We start with a nanobody of 116 residues and its target, a bacterial protein containing a group II intron maturase-specific domain.

Target sequence: MSKAALKSMRQKIRTLRVRTRTELSLGEIAKWLNPIINGWLAYYGCYTRSALYGLCRHVNMTLVRWARRKFKPLRQHKIKAMLFLAKIADQYPNLFAHWRAGMIGAFA

Starting design: EVQLVESGGGLVQAGGSLRLFCAASGFTLSGLRMAWLRQAPGKRREWVALIGSDGSTNYADSVKDRFTISRDNAKNTVSLQMNSLKPEDTAIYFCARVFANFVVLWGQGTQVTVSS

Predicted complex (target, then binder):
Amino acid sequence: MSKAALKSMRQKIRTLRVRTRTELSLGEIAKWLNPIINGWLAYYGCYTRSALYGLCRHVNMTLVRWARRKFKPLRQHKIKAMLFLAKIADQYPNLFAHWRAGMIGAFA
Amino acid sequence: EVQLVESGGGLVQAGGSLRLFCAASGFTLSGLRMAWLRQAPGKRREWVALIGSDGSTNYADSVKDRFTISRDNAKNTVSLQMNSLKPEDTAIYFCARVFANFVVLWGQGTQVTVSS
């Protein structure tokens, strides 16, 4: 797997400017991003697990930045925003394509 | 203030057992995705065990069939039962709150030392 492919995939998420789309619900963002994430899971699922973990982390941090911009109580509180989304991921593990996948070894 | 606090670590002989506990304060851990990680001296932090929102469990291959993660909703704790301990299990063990594939909150850790 090439460094250029990983850079391109991260750039694809950045160009969508998800963070600024505060008019969308999280469900609408999931509908928008899931085809992209599913493409990554299909492409990298069998042999590039460390790269896949990094891409999934990038998506999660993008959602954290979106939540911080959308919700005033979260704006100054990165950890609180991360916990807010983590609770949603626990309650709705199928909302985003990458949330139910247990990627043991990608933590920290 | 949200917090995780680990306890139950100590010195144990190889082949022995320990039970670690993780107490959550400032939030209820029932139904939350939680994990145990560990870090041996000079090594990177590694995955040990996961308990999912539905109670499903997953383990690293190195501890499978020897360690058991469980949750006690009444005490607001997660525990790790560690059996058949080996010297290579020596590490600081951390309880963690997990958001999909990365940690968002962890405790200070509890030392486990397995002597031969």
């Amino acid at each position: 797997m090439s460094k250029a492919a990983l850079k391109s995939m991260r750039q694809k998420i950045r160009t969508l400017r998800v963070r600024t789309r505060t008019e969308l619900s999280l469900g609408e963002i999931a509908k928008w991003l899931n085809p992209i994430i599913n493409g990554w899971l299909a492409y990298y699922g069998c042999y590039t697990r460390s790269a896949l973990y990094g891409l999934c982390r990038h998506v999660n941090m993008t959602l954290v930045r979106w939540a911080r911009r959308k919700f005033k109580p979260l704006r100054q509180h990165k950890i609180k925003a991360m916990l807010f989304l983590a609770k949603i991921a626990d309650q709705y593990p199928n909302l985003f394509a990458h949330w139910r996948a247990g990627m043991i070894g990608a933590f920290a | 203030e949200v917090q995780l606090v680990e306890s139950g670590g100590g010195l144990v002989q190889a082949g022995g057992s320990l039970r670690l506990f993780c107490a959550a304060s400032g939030f209820t851990l029932s139904g939350l995705r939680m994990a145990w990680l560990r870090q041996a001296p000079g090594k990177r932090r590694e995955w040990v065990a996961l308990i999912g929102s539905d109670g499903s469990t997953n383990y690293a291959d190195s501890v499978k069939d020897r360690f058991t993660i469980s949750r006690d909703n009444a005490k607001n704790t997660v525990s790790l039962q560690m059996n058949s301990l080996k010297p290579e299990d020596t590490a600081i063990y951390f309880c963690a709150r997990v958001f999909a594939n990365f940690v968002v909150l962890w405790g200070q850790g509890t030392q486990v030392t397995v002597s031969s």

Every structure and binding outcome here comes from computational prediction rather than measurement. Residues are numbered sequentially along each chain, without an antibody numbering scheme, and mutations are always in the binder.

The nanobody sits against target helices and neighbouring loops, mainly through its third binding loop, CDR3. There, Phe99 lies against target Asn60, Leu85, Ala86, Ala89 and Trp99, while Arg97 forms a salt bridge with target Asp90. That aspartate also takes hydrogen bonds from binder Arg33 in CDR1 and Ser53 in CDR2. From the framework, Val2 touches target Leu83, and Trp47 meets target Ile104 and Gly105.

Suppose we introduce Y59N and N101F: what happens to predicted binding? Binder Tyr59, in CDR2, has no steady contact, while Asn101, in CDR3, hydrogen-bonds to target Asn60 and touches Met103. Predicted binding decreases sharply, and we keep the starting design. The candidate has no reliable pose, so contacts cannot explain the loss or assign it to either mutation.

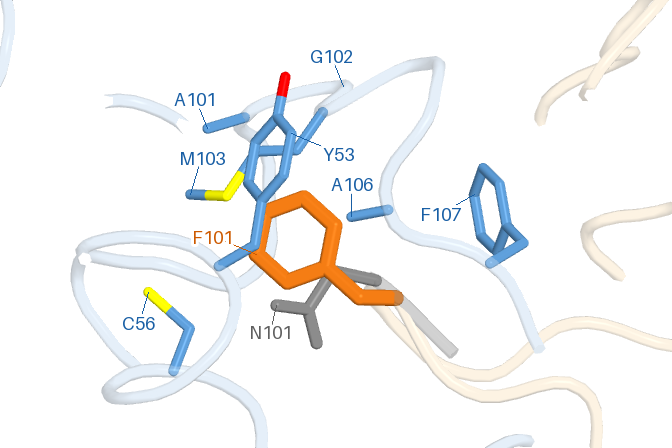
N101F is overlaid on the earlier pose near target Tyr53, Cys56 and Met103, with the old side chain gray, the new one orange and target residues blue. These views use one predicted model apiece and draw its polar contacts as dashes; the text follows the consensus of the predictions, so the two can differ.

Compared with the start, does a candidate with G31Q, Y59Q, V98Q and N101D have improved modelled binding? Besides changing the same two positions, it replaces binder Gly31, which grazes target Asp90, and Val98, which rests on target Phe107. No, modelled binding declines steeply, with no dependable pose. Burying a charged aspartate may be costly, but the four mutations cannot be separated.

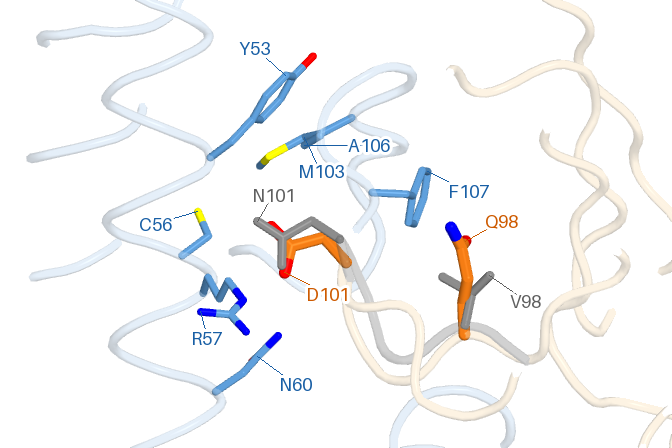
N101D and V98Q are overlaid on the earlier pose near target Asn60, Met103 and Phe107.

In CDR3, Ala100 touches target Trp99 and Val104 touches target Met82. Is a candidate with A100R and V104I predicted to bind more strongly? No, it appears to bind far more weakly and cannot be placed with confidence. A long, charged arginine may not fit where a methyl group sat, though the isoleucine could also contribute.

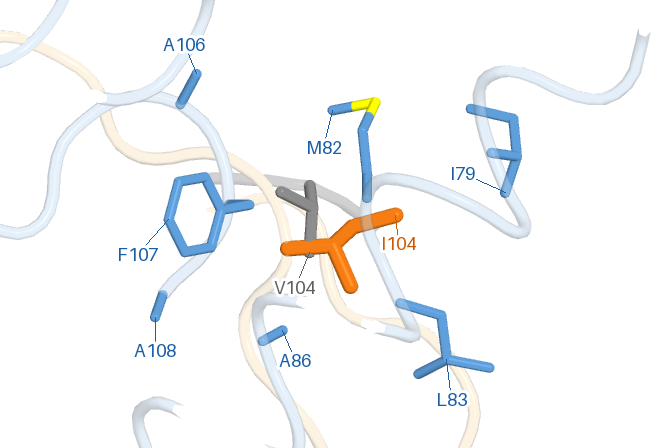
V104I is shown with target Ile79, Met82 and Leu83.

Do V98A, F99T, F102L and V104I weaken predicted binding? All four alter CDR3 packing: the valines touch target Phe107 and Met82, Phe99 occupies the patch around target Leu85 and Trp99, and Phe102 covers target Arg57, Asn60, Met61 and Met82. Yes, predicted binding is much weaker, and the start remains our best. No convincing complex forms, perhaps because shrinking three side chains removes too much nonpolar surface.

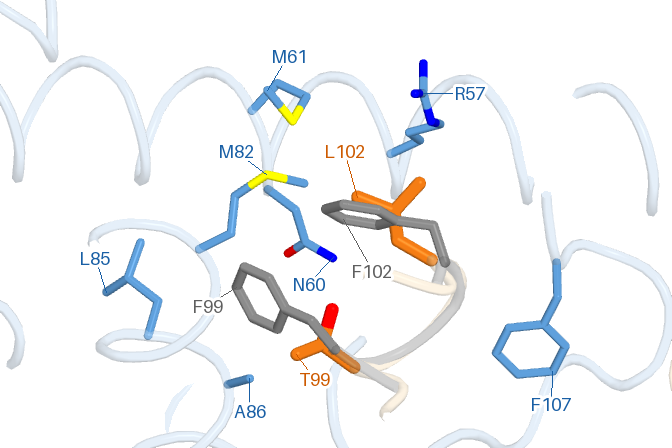
F99T and F102L are overlaid on the earlier pose near target Asn60, Met82 and Leu85.

Where does a candidate with S56K, V98Q, N101F and F102M belong: stronger binder, weaker binder or no change? Binder Ser56 has no lasting contact, Val98 meets target Phe107, Asn101 bonds to target Asn60, and Phe102 covers the patch around target Met61. It is a stronger predicted binder and becomes the best design so far, with all four mutations carried forward.

The new Phe101 trades the hydrogen bond for packing against target Tyr53, Cys56, His98, Ala101, Gly102 and Ala106. Binder Gln98 and Met102 keep their predecessors' partners, and Lys56 gains none. An aromatic ring on this largely nonpolar patch plausibly helps. Yet N101F fares badly with Y59N alone, so any benefit seems to depend on the surrounding sequence.

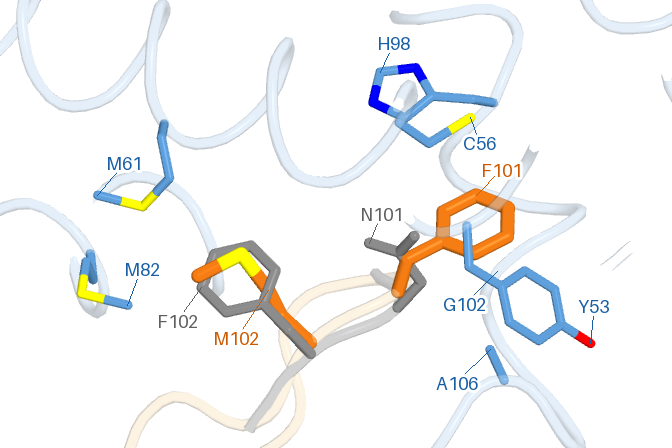
N101F and F102M are shown with target Tyr53, Cys56, Met61, Met82 and His98.

What is the impact of F99S and V103I? Binder Phe99 still lies against target Leu85, Trp99 and their neighbours, while binder Val103 now lacks a steady partner. Computed binding strength falls greatly, and no pose is trustworthy. A small, polar serine probably leaves the ring's space unfilled, although it is not tested alone.

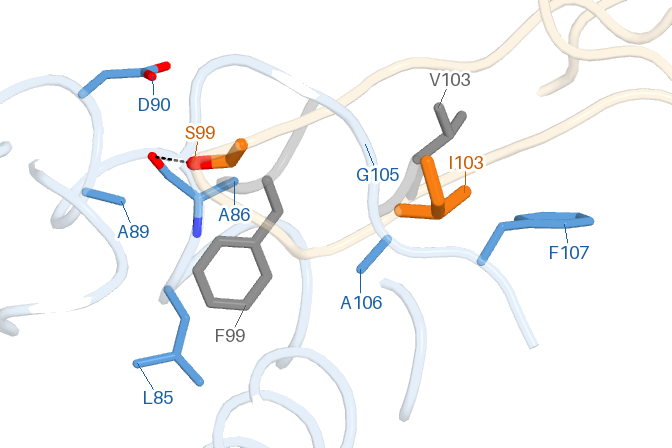
F99S and V103I are shown with target Leu85, Ala86, Ala89 and Phe107.

Binder Leu32, in CDR1, brushes target Lys87 and Asp90, and Phe101 occupies the patch at target Tyr53. If we introduce L32W and F101K, what happens? Predicted binding decreases greatly, leaving no settled pose. Lysine puts a charge where a ring was packed, and tryptophan may crowd CDR1.

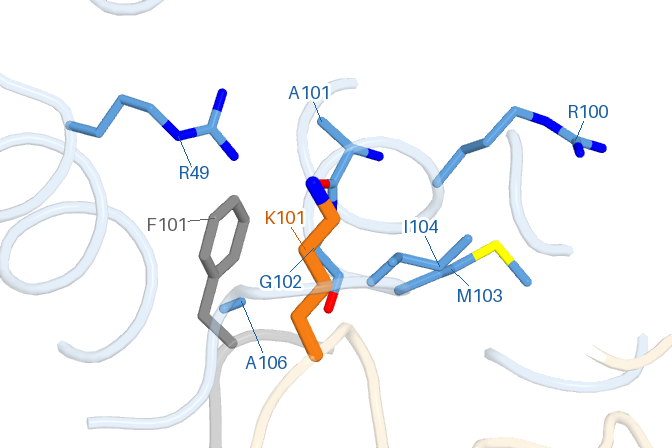
F101K is overlaid on the earlier pose near target Ala101, Gly102 and Ala106.

Do R33M and N58E improve on the best design so far? Binder Arg33 bonds through its backbone to target Asp90 and leans on Met103, whereas binder Asn58 has no consistent contact. No, modelled binding declines heavily, and the placement is uncertain. Methionine could keep a backbone bond, so the cause may lie elsewhere, perhaps in making the binder more negative as it approaches Asp90.

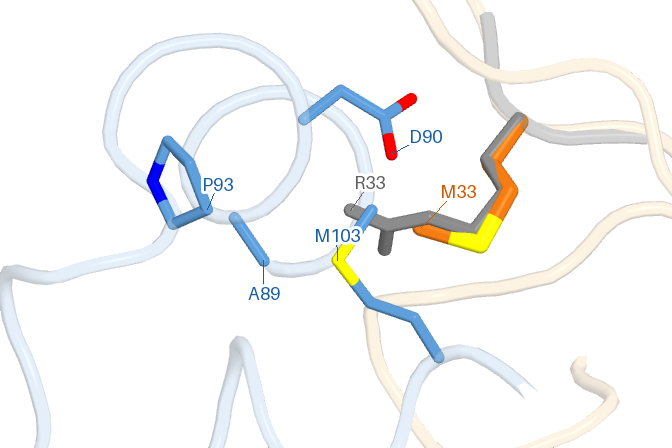
R33M is overlaid on the earlier pose near target Asp90 and Met103.

Is a candidate with L32V, A35G, M102Y and V103Y predicted to bind more strongly? Binder Met102 rests on target Arg57, Asn60, Met61 and Met82, binder Leu32 only skims the surface, and Ala35 and Val103 have no regular partners. No, it appears to bind far more weakly, without a clear pose. Two bulky tyrosines may disturb CDR3, though position 102 does accommodate a ring in the starting design.

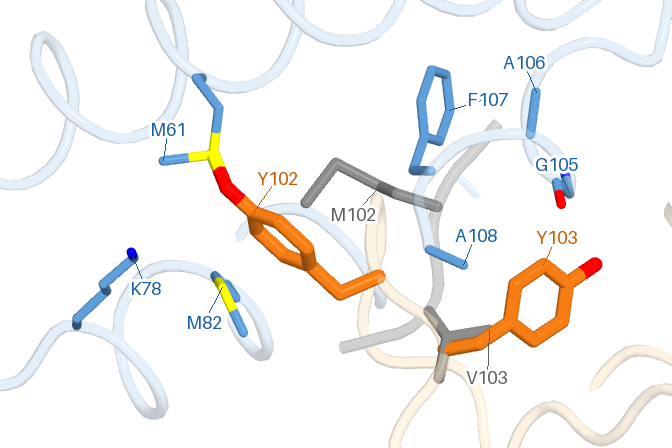
M102Y and V103Y are shown with target Met61, Met82 and Phe107.

Do N58Q, F99Y, F101R and V104L weaken modelled binding? They replace both well-packed CDR3 phenylalanines, the unengaged Asn58, and Val104, which touches target Met82 and Leu83. Yes, the predicted loss is large, and no reliable complex emerges. Adding a hydroxyl and a charge to mostly nonpolar sites is a plausible cause.

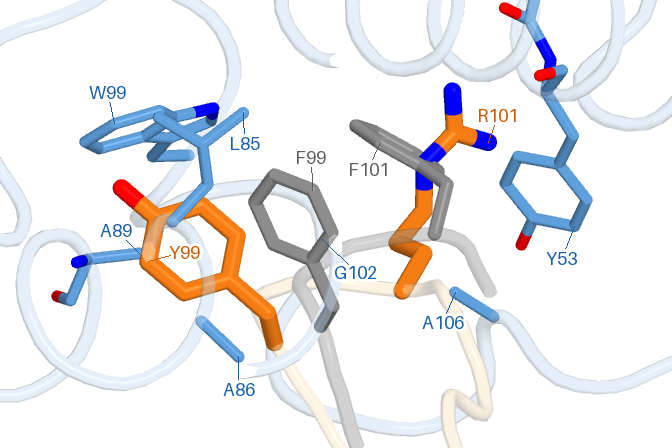
F99Y and F101R are overlaid on the earlier pose near target Tyr53, Leu85 and Trp99.

Would you class L32Y, R33V, L50I and N58R together as stronger, weaker or unchanged? Binder Arg33 meets target Asp90 and Met103, while binder Leu32 and Leu50 graze target Asp90 and Met103 respectively, and Asn58 holds nothing steadily. This is a much weaker predicted binder, with no firm placement. Both candidates lacking Arg33 fare poorly, which suggests a role for its side chain without isolating one.

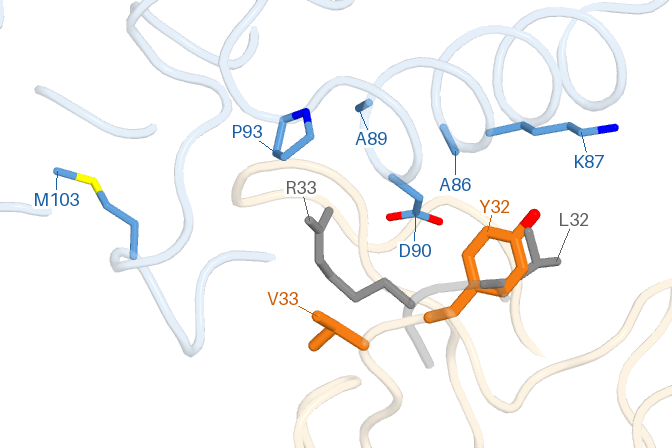
R33V and L32Y are shown with target Lys87, Asp90 and Met103.

How do L32A and Y59N affect binding strength? Binder Leu32 lightly touches target Lys87 and Asp90, and binder Tyr59 has no stable contact. Predicted binding strength increases, and both mutations join the best design so far.

Ala32 only grazes target Asp90, and Asn59 finds no partner, but other contacts shift. Binder Arg33 now packs against target Asp90, Leu50 reaches target Phe107, and the Ala100 backbone bonds to target Asn60, while Met102 loses target Arg57. The gain may come from the loops settling differently. Notice that Y59N and N101F, unfavourable as a pair at the start, now coexist in a better design.

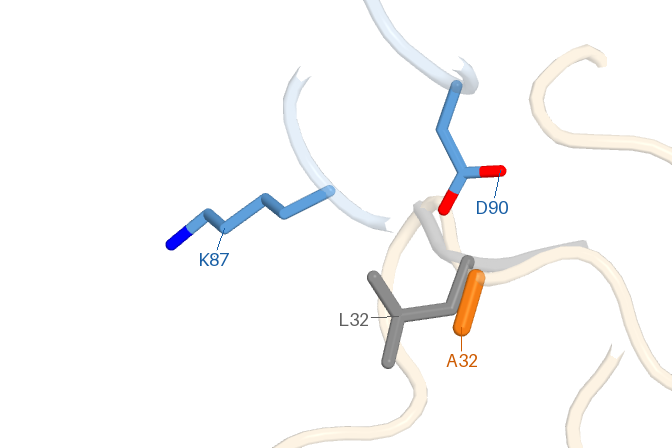
L32A is shown with target Lys87 and Asp90.

What happens if we add L50N, F99M, A100Y and F101W? Binder Leu50 touches target Ile104 and Phe107, and binder Phe99 and Ala100 both meet target Asn60 and Trp99. Binder Phe101 now supplements its packing with backbone hydrogen bonds to target Arg57 and Gly102. Expected binding drops steeply, with no credible pose. Reshaping three consecutive contact residues probably spoils the loop's fit, and L50N may cost nonpolar packing too.

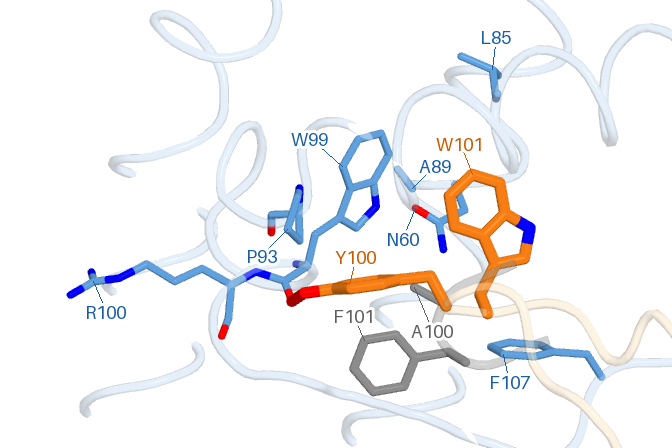
F101W and A100Y are shown with target Asn60, Trp99 and Phe107.

Compared with the best design so far, do F99Y and F101L improve modelled binding? The original rings sit against the patches at target Trp99 and Tyr53, respectively. No, modelled binding declines greatly, and the pose is unresolved. These substitutions look conservative, but the hydroxyl may be hard to bury, and leucine offers less surface than phenylalanine.

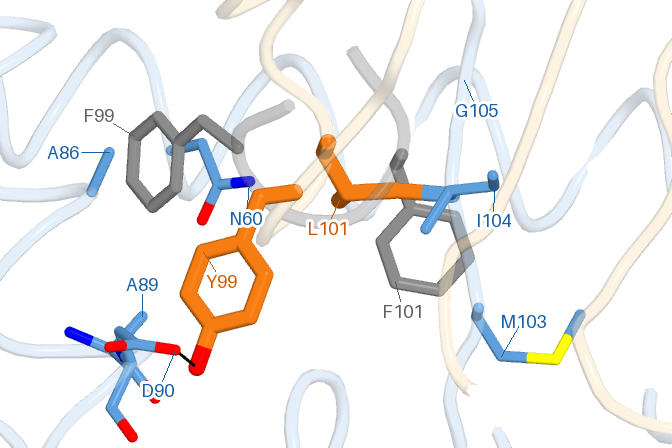
F101L and F99Y are shown with target Asn60, Ala86, Ala89 and Met103.

Is a candidate with R97Y and F101L predicted to bind more strongly? Binder Arg97 touches target Ala86 and forms the salt bridge with Asp90, while binder Phe101 spans the patch including target Tyr53 and His98. No, it appears to bind far more weakly, and neither mutation is kept.

Tyr97 lies against target Leu83 and Ala86, but offers Asp90 a hydrogen bond without a complementary charge. Leu101 retains only target Tyr53, Cys56 and Gly102. Binder Ala100 loses target Asn60 and Gly102, and Trp47 loses target Gly105, although Met102 regains target Arg57. The lost salt bridge and reduced packing may both contribute.

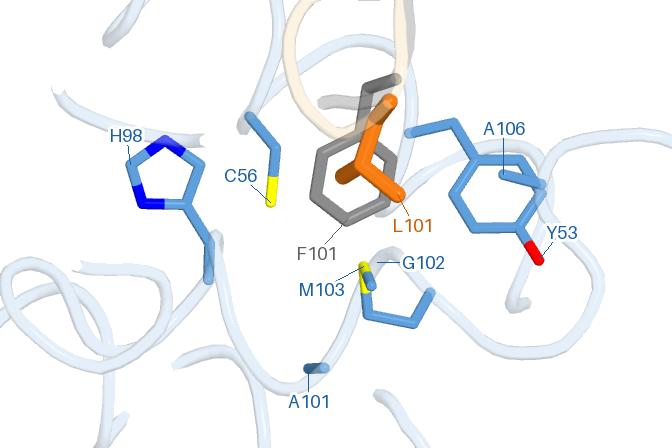
F101L is shown with target Tyr53, Cys56, His98 and Gly102.

Do G52T and V103A weaken predicted binding? Binder Gly52, in CDR2, has no persistent contact, and Val103 at this stage touches target Phe107. No, they strengthen it in the prediction, and both are kept.

Neither new residue contacts the target steadily. Binder Phe101 gains packing against target Arg57 and Asn60, and Met102 recovers target Arg57. Meanwhile, binder Arg33 stops packing against target Asp90 and Met103, and Ala35 leaves target Phe107. CDR3 may sit better against the helix, though neither mutation can take the credit alone.

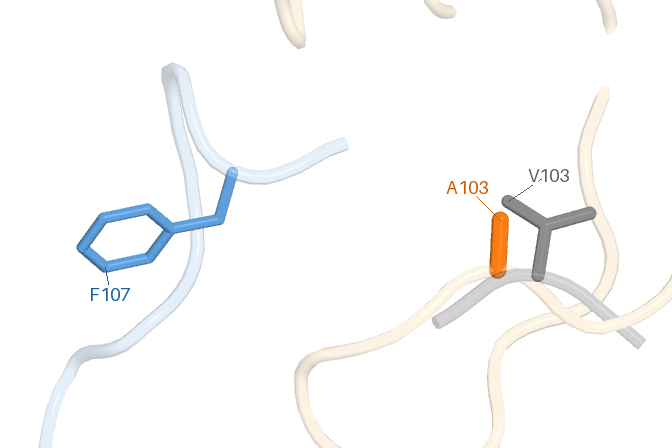
V103A is shown with target Phe107.

This candidate is the overall best, with far better predicted binding than the start and a confidently modelled interface. It carries L32A, G52T, S56K, Y59N, V98Q, N101F, F102M and V103A.

Final design: EVQLVESGGGLVQAGGSLRLFCAASGFTLSGARMAWLRQAPGKRREWVALITSDGKTNNADSVKDRFTISRDNAKNTVSLQMNSLKPEDTAIYFCARQFAFMAVLWGQGTQVTVSS

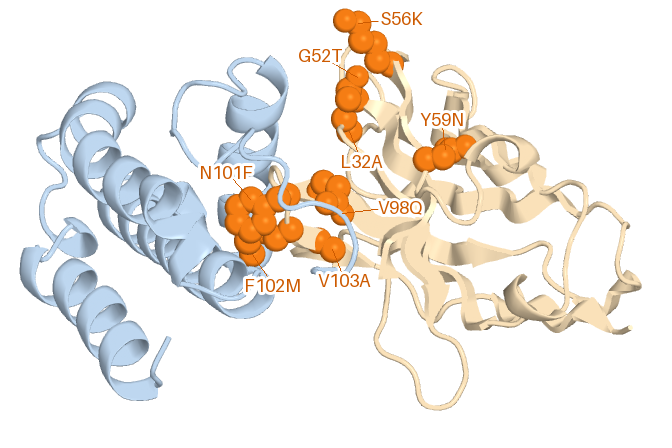
The final complex is shown with the target pale blue, the binder pale orange and side chains that differ from the start as orange spheres.

So what does this target want from a binder? The predictions favour two phenylalanines in CDR3: Phe99 against target Leu85, Ala86, Ala89 and Trp99, and Phe101 against target Tyr53, Cys56 and His98. Around them, they favour a small Ala100, a flexible Met102 by target Arg57 and Asn60, and a compact, nonpolar Val104 on target Met82. Target Asp90 is the polar anchor, held by the binder's positive Arg97, Ser53 and the backbone of Arg33.

The predictions disfavour candidates with charge at binder position 101, bulk at 100, or replacements for either phenylalanine or either of those arginines, although each such change is tested only alongside others. They favour designs with alanine at the peripheral positions 32 and 103, where a small side chain may let the main contacts settle.